# Nanobody swaps against Helicobacter methyltransferase G

The target is ribosomal RNA small subunit methyltransferase G from Helicobacter.

Target, possibly one domain of the full protein: MNLSTLAPYIDKNLDLQTIKQNLNLYTTILLEWNQTHNLTGAQSAQDIQKNIIDSLYPLCFLRDFELCLDVGSGAGFPAIALAIAKPKQEFILSEPRAKRAAFLLFVKQKLKLHNIHIEKKSIQEIHTKADLITSRAVMPTSKLLHLCSKNLTHNGYYLLYKGELSATLPNNLKSQIFKRDERIYLYIKGEI

Starting nanobody and first baseline, numbered sequentially along the chain: QVQLQESGGGLVQPGGSLRLSCAASGSTSSIDIMGWYRQPPGKQREWVATILRSGTIYYADSVKGRFAISRDNAKNTVYLQMNDLKPEDTAVYYCNALSGGKKSWGQGTQVTVSS

The two are predicted to dock like this:
Amino acid sequence: MNLSTLAPYIDKNLDLQTIKQNLNLYTTILLEWNQTHNLTGAQSAQDIQKNIIDSLYPLCFLRDFELCLDVGSGAGFPAIALAIAKPKQEFILSEPRAKRAAFLLFVKQKLKLHNIHIEKKSIQEIHTKADLITSRAVMPTSKLLHLCSKNLTHNGYYLLYKGELSATLPNNLKSQIFKRDERIYLYIKGEI
Amino acid sequence: QVQLQESGGGLVQPGGSLRLSCAASGSTSSIDIMGWYRQPPGKQREWVATILRSGTIYYADSVKGRFAISRDNAKNTVYLQMNDLKPEDTAVYYCNALSGGKKSWGQGTQVTVSS
């Protein structure tokens, strides 16, 4: 896995080889579990590695954060990749589906990721306020913002991973759009 | 904006028990994550246990089965019950909390396990 383009944006106090080893171990675990549990549509190590790079790209433009709340974490994109790269920041992963929550817990335990906290709950059941909210869920942007508005701190941001821009951006919030290959990133500042 | 104060440290013989408390004061925002870390002599600070507002709990392997974290949300206080203490548990124990996306640390309490 080639992280050279992203290396300056990863925590500079970390050994990049340790990060690569953890990302490779995550890839291996996901491949093994996906054979029997259909956690992701990715079919190869290369597909998973592409999803990891897509997950990490926002490190080029993200403002500093202390706590990330990831909504609908699924197989762990983007939150597991981000947490491996940012071990000093805290991540809460909202995943109500039992098999997927069990997978995320297994990854946490196997990689000893102390900064990841799995909640087997839907976002409606979570009352955490975070300064970063991430999601790669397939739902309209306006619906996600509505569901999560109580979960964002003052001056916090949403980071939404999209396949294409198809919805009207919120009128009352400052938004930036970033693009890498076929991935679109909506970076939306919370309330004024 | 949240201030944390640990208490309950001390000197104890191997096999003994101690209960640490960490009281939060200041801003009344709900605290989403509370936890314990420790810094053994001459070593880096290491994670011990975490409790979420929901009651979800995680432990480091080295303390699992011997330590119990609990939380009183009404009092904004976290506790660490430490049983079957060993010399390697000797450390300064720090409480931390995340509230409103901001991390706060206490000043620490010394735990010494020695015969």

Structures and binding effects alike are computed by models here; nothing is measured.

## Design 1: D32R

Swapping Asp32 for Arg in CDR1 brings a large predicted loss, so the baseline stays as it is. In the baseline, binder Asp32 rests against the target's Thr128. With Arg, the model settles on no reliable placement, so no new contacts can be read. Arg is larger and reverses the charge, which probably suits this spot poorly, with the target's Lys129 next door.

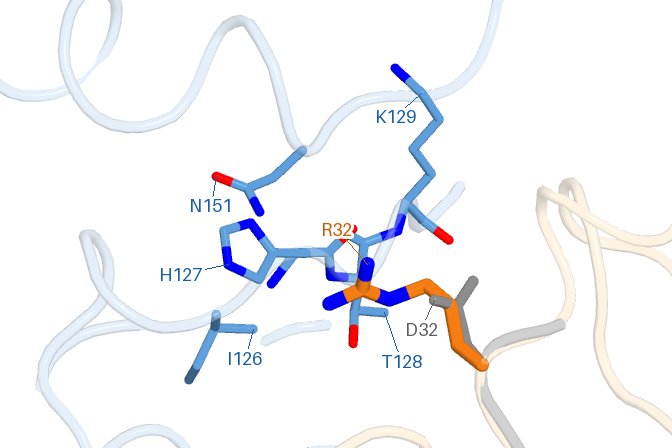
D32R, laid onto the earlier design's pose, with target residues Ile126, His127, Thr128, Lys129 and Asn151; the old side chain is gray, the new one orange and the target's residues blue. Dashes in these pictures mark polar contacts in a single prediction; a bond that most other predictions lack is treated as absent in the text.

## Design 2: Y58R, G100D, G101H

This trio, one swap in CDR2 and two in CDR3, ends in a large predicted loss and is dropped. Baseline Tyr58 packs against the target's Leu105, Lys108 and His117 and hydrogen-bonds to the backbone of Ile118. Gly100 and Gly101 make only light contact. The new interface cannot be modelled with confidence. Arg58 would put a positive charge near Lys108, a plausible problem, but the three swaps are not separated.

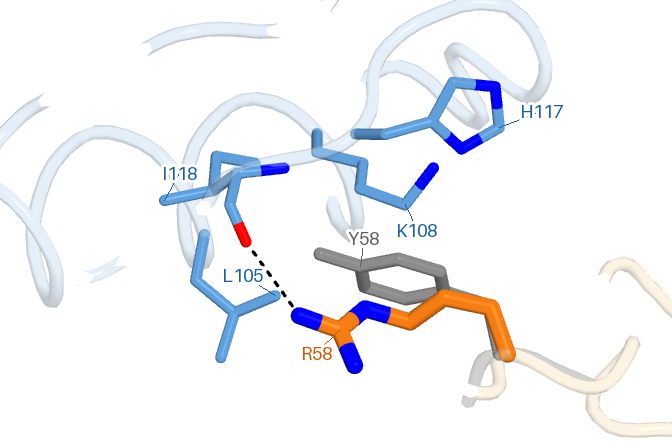
Y58R beside target residues Leu105, Lys108, His117 and Ile118.

## Design 3: D32S, S54D, Y58V

One CDR1 swap and two in CDR2 together give a large predicted loss; the starting sequence remains the baseline. Asp32 has its contact with the target's Thr128, Ser54 a hydrogen bond to Glu119, and Tyr58 the broad contact described above. No dependable arrangement replaces them. Val58 is smaller than Tyr and has no aromatic ring, so it likely covers less of the target, though the blame cannot be assigned to any one swap.

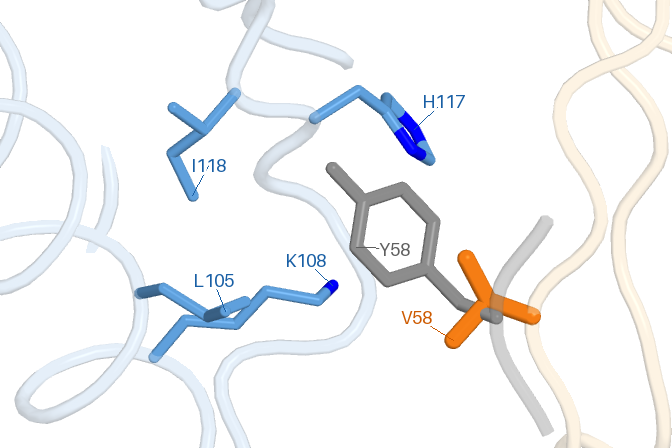
Y58V beside target residues Leu105, Lys108, His117 and Ile118.

## Design 4: L52M, S54Q, K103Y

A large predicted loss follows from these swaps, two in CDR2 and one in CDR3, and none is kept. In the baseline, Leu52 packs on the target's His117 and Glu119, and Ser54 hydrogen-bonds to Glu119. Lys103 forms a salt bridge with Glu90 and a hydrogen bond to the backbone of Lys88. The model gives no trustworthy interface for the variant. Tyr103 cannot keep the salt bridge, which may contribute, but the trio hides each share.

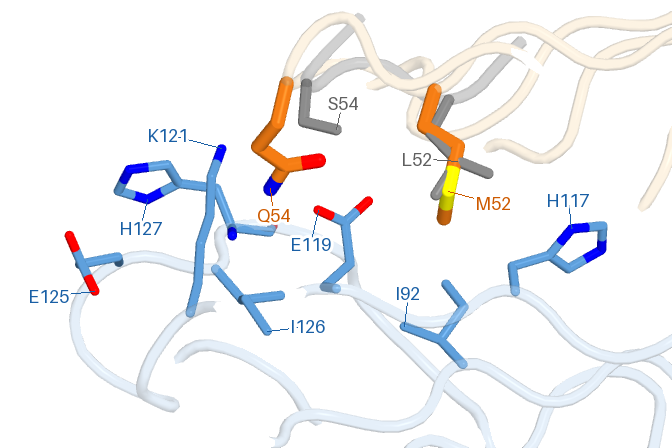
L52M and S54Q near target residues Ile92, His117, Glu119, Lys121, Glu125, Ile126 and His127.

## Design 5: Y58F

Y58F, alone in CDR2, earns a predicted gain and becomes the new baseline. Phe58 gives up Tyr's hydrogen bond to the backbone of the target's Ile118, but packs on Ile118 instead and keeps its contacts with Leu105, Lys108 and His117. The aromatic ring is what the two residues share, and here the extra packing seems to outweigh the lost bond.

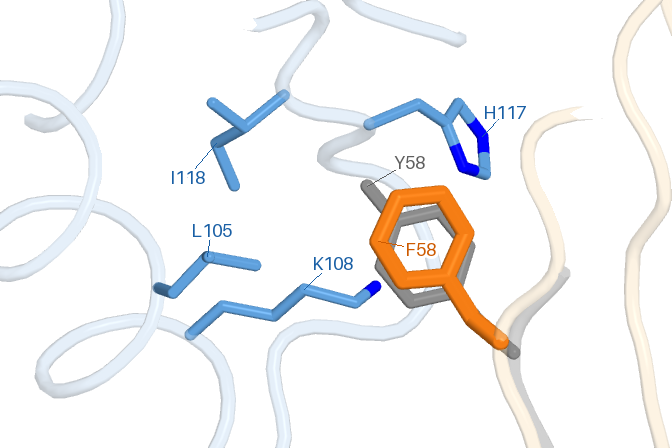
Y58F with target residues Leu105, Lys108, His117 and Ile118.

## Design 6: K103D

For K103D in CDR3, the outcome is a large predicted loss, and Lys103 stays. It pairs with the target's Glu90 through a salt bridge and reaches the backbone of Lys88. Asp leaves the model without a confident interface. The likely reason is simple: a negative side chain now faces negative Glu90, turning attraction into repulsion.

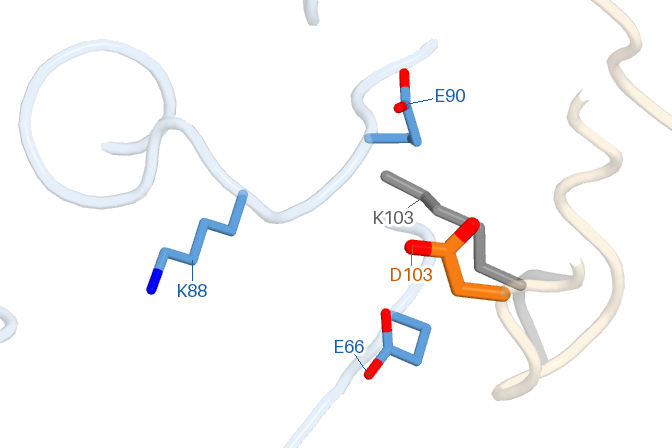
K103D, laid onto the earlier design's pose, with target residues Glu66, Lys88 and Glu90.

## Design 7: T50K

T50K in CDR2 also produces a large predicted loss, leaving the Phe58 design as the baseline. Thr50 is a small side chain that packs on the target's His117. Lys is longer and charged, and probably does not fit in the same space; the prediction offers no reliable contacts to check this against.

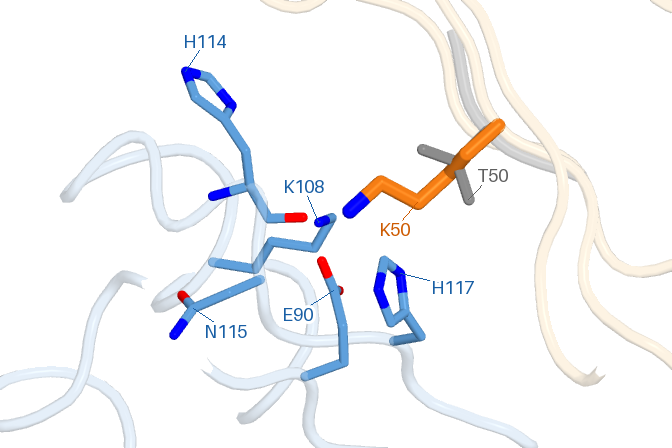
T50K, laid onto the earlier design's pose, with target residues Glu90, Lys108, His114, Asn115 and His117.

## Design 8: G101A

Replacing Gly101 with Ala in CDR3 yields a predicted gain, and the swap is carried forward with Phe58. Gly101 only grazes the target's Glu66 and Asp131; Ala101 packs on Asp131. One added methyl group appears to be enough to firm up this contact without crowding the loop.

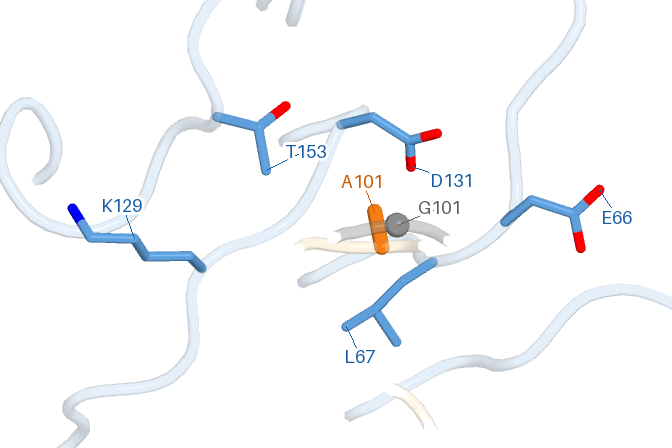
G101A near target residues Glu66, Leu67, Lys129, Asp131 and Thr153.

## Design 9: S54G, F58N, L98I

Two CDR2 swaps and one in CDR3 combine into a large predicted loss, and the baseline holds. Gly54 loses the hydrogen bond to the target's Glu119 and only brushes Lys121. Asn58 keeps Lys108 but drops Leu105, His117 and Ile118. Ile98 still packs on Leu67 and Glu90, as Leu98 does. Elsewhere, Ala101 gains packing on Ala130 while Lys103 loses its packing on Glu90. The shrunken contact at 58 fits the loss of an aromatic ring, but the swaps are not tested singly.

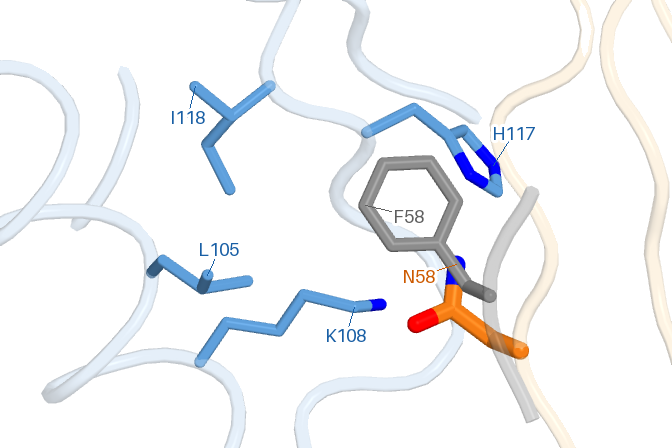
F58N with target residues Leu105, Lys108, His117 and Ile118.

## Design 10: L52F, S54F, G100Q

These swaps, two in CDR2 and one in CDR3, carry a large predicted loss and are not kept. Phe52 holds on to the target's His117 but trades Glu119 for Glu90. Phe54 packs on His114 in place of Ser54's hydrogen bond to Glu119. Gln100 packs on Leu105 and hydrogen-bonds to Gln109. The whole binder sits differently on the target, perhaps because two bulky rings do not fit the original arrangement. New contacts, then, do not guarantee a better prediction.

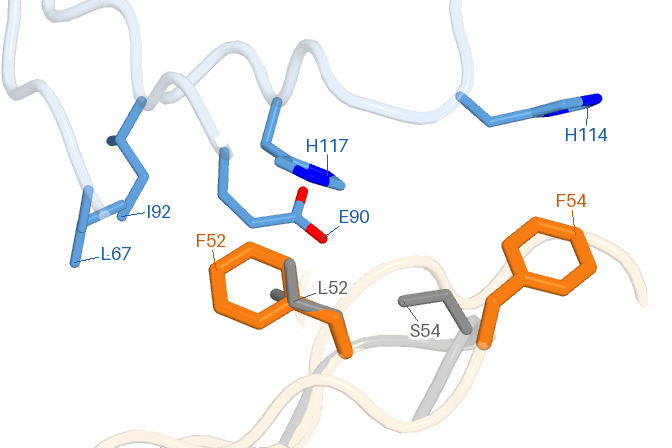
L52F and S54F, with the old binder laid onto the new pose, near target residues Leu67, Glu90, Ile92, His114 and His117.

## Design 11: T28I, F58Y, K103R

This set, with swaps in CDR1, CDR2 and CDR3, comes out level with the baseline, which is retained. Residue 28 has no steady target contact before or after. Tyr58 regains the hydrogen bond to the target's Ile118 backbone but gives up packing on Leu105 and Ile118. Arg103 keeps the packing and salt bridge with Glu90 while losing the bond to the Lys88 backbone. The changes look like even trades that preserve the ring and the positive charge.

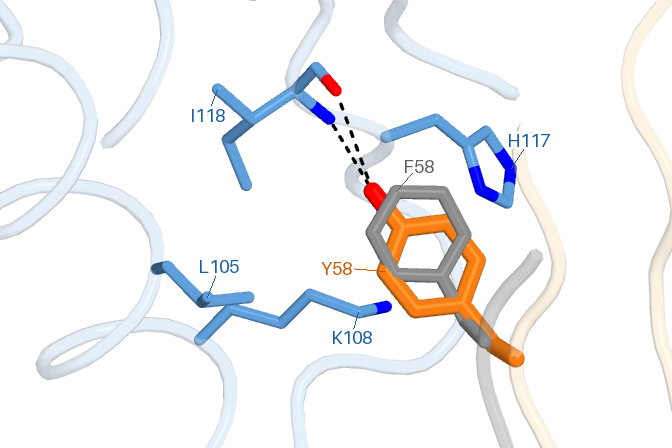
F58Y with target residues Leu105, Lys108, His117 and Ile118.

## Design 12: S54Y, T56N, L98F

Here two CDR2 swaps and a CDR3 swap bring a large predicted loss, so all three are discarded. Baseline Ser54 and Thr56 both hydrogen-bond to the target's Glu119, and Leu98 packs on Leu67 and Glu90. The variant has no interface the model can commit to. Tyr54 and Phe98 are both larger than the residues they replace, so crowding is a reasonable guess, but which swap matters is unknown.

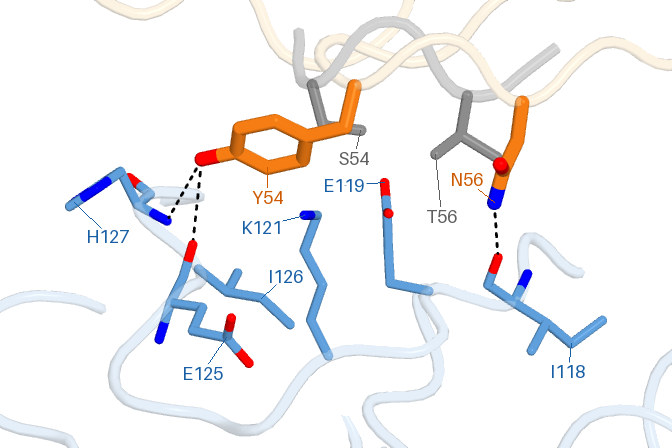
S54Y and T56N near target residues Ile118, Glu119, Lys121, Glu125, Ile126 and His127.

## Design 13: K103R

K103R by itself in CDR3 is predicted to be neutral, and the baseline keeps Lys. Arg103 retains the packing and salt bridge with the target's Glu90 but loses the hydrogen bond to the Lys88 backbone. The preserved positive charge probably explains why so little changes.

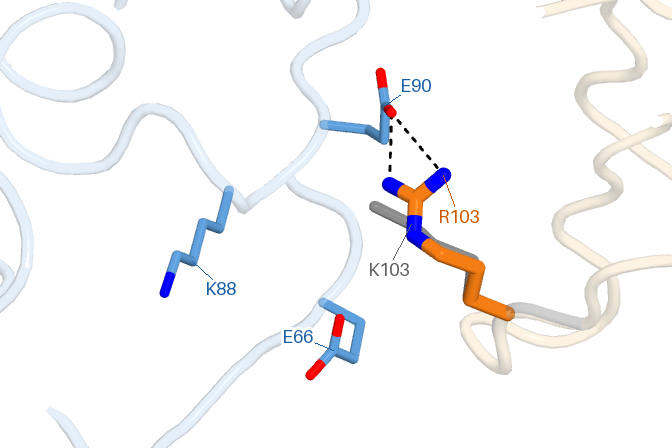
K103R with target residues Glu66, Lys88 and Glu90.

## Design 14: T28I, F58Y, G100S

Swaps in CDR1, CDR2 and CDR3 together deliver a predicted gain, and all three join Ala101 in the new baseline. Ile28 has no steady target contact. Tyr58 again exchanges packing on the target's Leu105 and Ile118 for a hydrogen bond to the Ile118 backbone. Ser100 lightly touches Lys129 as well as Thr153. Away from the swaps, framework Asp61 gains a salt bridge with Lys112, while Thr50 loses its packing on His117 and Thr56 its bond to Glu119. The new pairing of opposite charges may help, but no single swap can be credited.

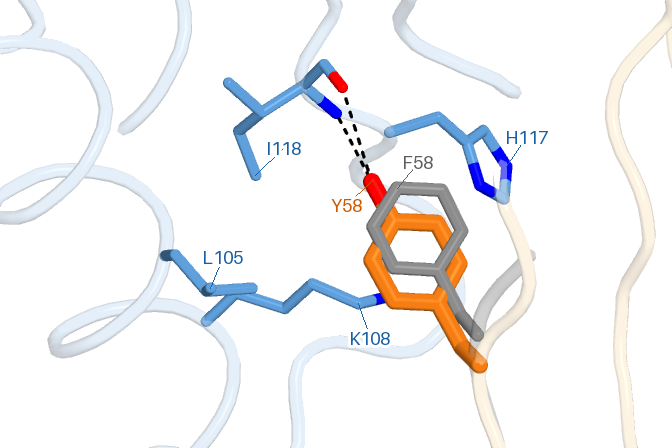
F58Y with target residues Leu105, Lys108, His117 and Ile118.

## Design 15: S54E

With S54E in CDR2 there is no clear predicted change, and Ser54 stays in the baseline. Glu54 replaces the hydrogen bond to the target's Glu119 with packing on Glu119, Lys121 and Ile126, plus hydrogen bonds to the side chain and backbone of His127. Asp32 gains a bond to the Lys129 backbone and Thr56 one to Glu119, but Asp61 loses its salt bridge with Lys112. Gains and losses seem to cancel.

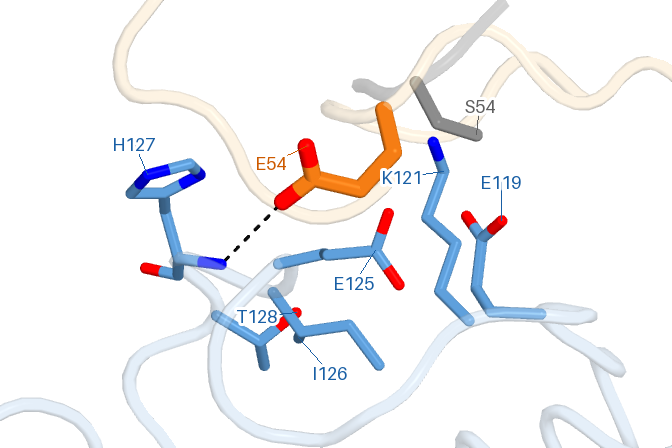
S54E with target residues Glu119, Lys121, Glu125, Ile126, His127 and Thr128.

## Design 16: D32N, Y58L, L98I

One swap in each CDR adds up to a large predicted loss, and the baseline is unchanged. Asp32 now both hydrogen-bonds to and packs on the target's Thr128, Tyr58 contacts Lys108, His117 and the Ile118 backbone, and Leu98 packs on Leu67 and Glu90. The variant yields no clear interface. Leu58 has neither an aromatic ring nor a hydrogen-bonding group, a likely weakness, though the other two swaps may share in the loss.

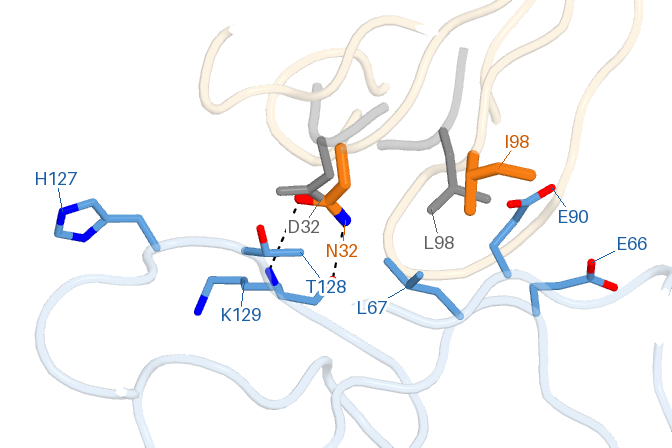
D32N and L98I near target residues Glu66, Leu67, Glu90, His127, Thr128 and Lys129.

## Design 17: S54A

S54A in CDR2 leads to a plain predicted loss, and Ser54 remains. Ala54 packs on the target's Lys121 but no longer bonds to Glu119. Thr56 picks up a bond to Glu119, while Asp61 loses its salt bridge with Lys112. Unlike Ser or Glu, Ala has no side-chain hydrogen bond to offer, which may be why it falls behind.

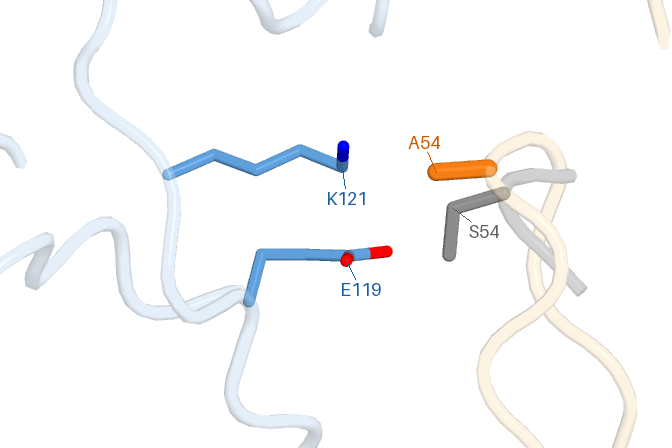
S54A with target residues Glu119 and Lys121.

## The best design

The overall best is the design carrying T28I, G100S and G101A, with Tyr restored at 58. It shows a large predicted gain over the start.

Final sequence: QVQLQESGGGLVQPGGSLRLSCAASGSISSIDIMGWYRQPPGKQREWVATILRSGTIYYADSVKGRFAISRDNAKNTVYLQMNDLKPEDTAVYYCNALSSAKKSWGQGTQVTVSS

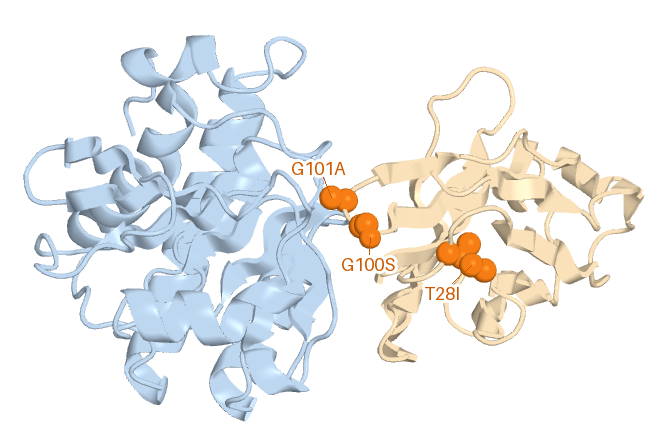
The whole final complex, with the target pale blue, the binder pale orange and the side chains that differ from the start as orange spheres.

## What this target wants from a binder

The predictions favor an aromatic residue at 58, set against the target's Lys108 and His117. Tyr and Phe both serve, while Arg, Val, Asn and Leu appear only in combinations that lose heavily. At 103 they favor a positive charge facing Glu90: Lys and Arg are nearly interchangeable, and Asp is to be avoided.

Position 54 favors a side chain that can hydrogen-bond. Ser and Glu rank alike and Ala falls behind, but polarity may not be sufficient, since Asp and Gln fail within mixed sets. Thr50 is best not exchanged for Lys, nor Asp32 for Arg. Keeping Leu52 and Leu98, which pack on His117 and Glu119 and on Leu67 and Glu90 respectively, is the cautious choice, because their replacements were never tested alone.

In CDR3, Ala at 101 is favored over Gly for its contact with Asp131. Ser at 100 belongs to a winning set, but its own share is unproven, as is that of Ile28, which has no steady contact.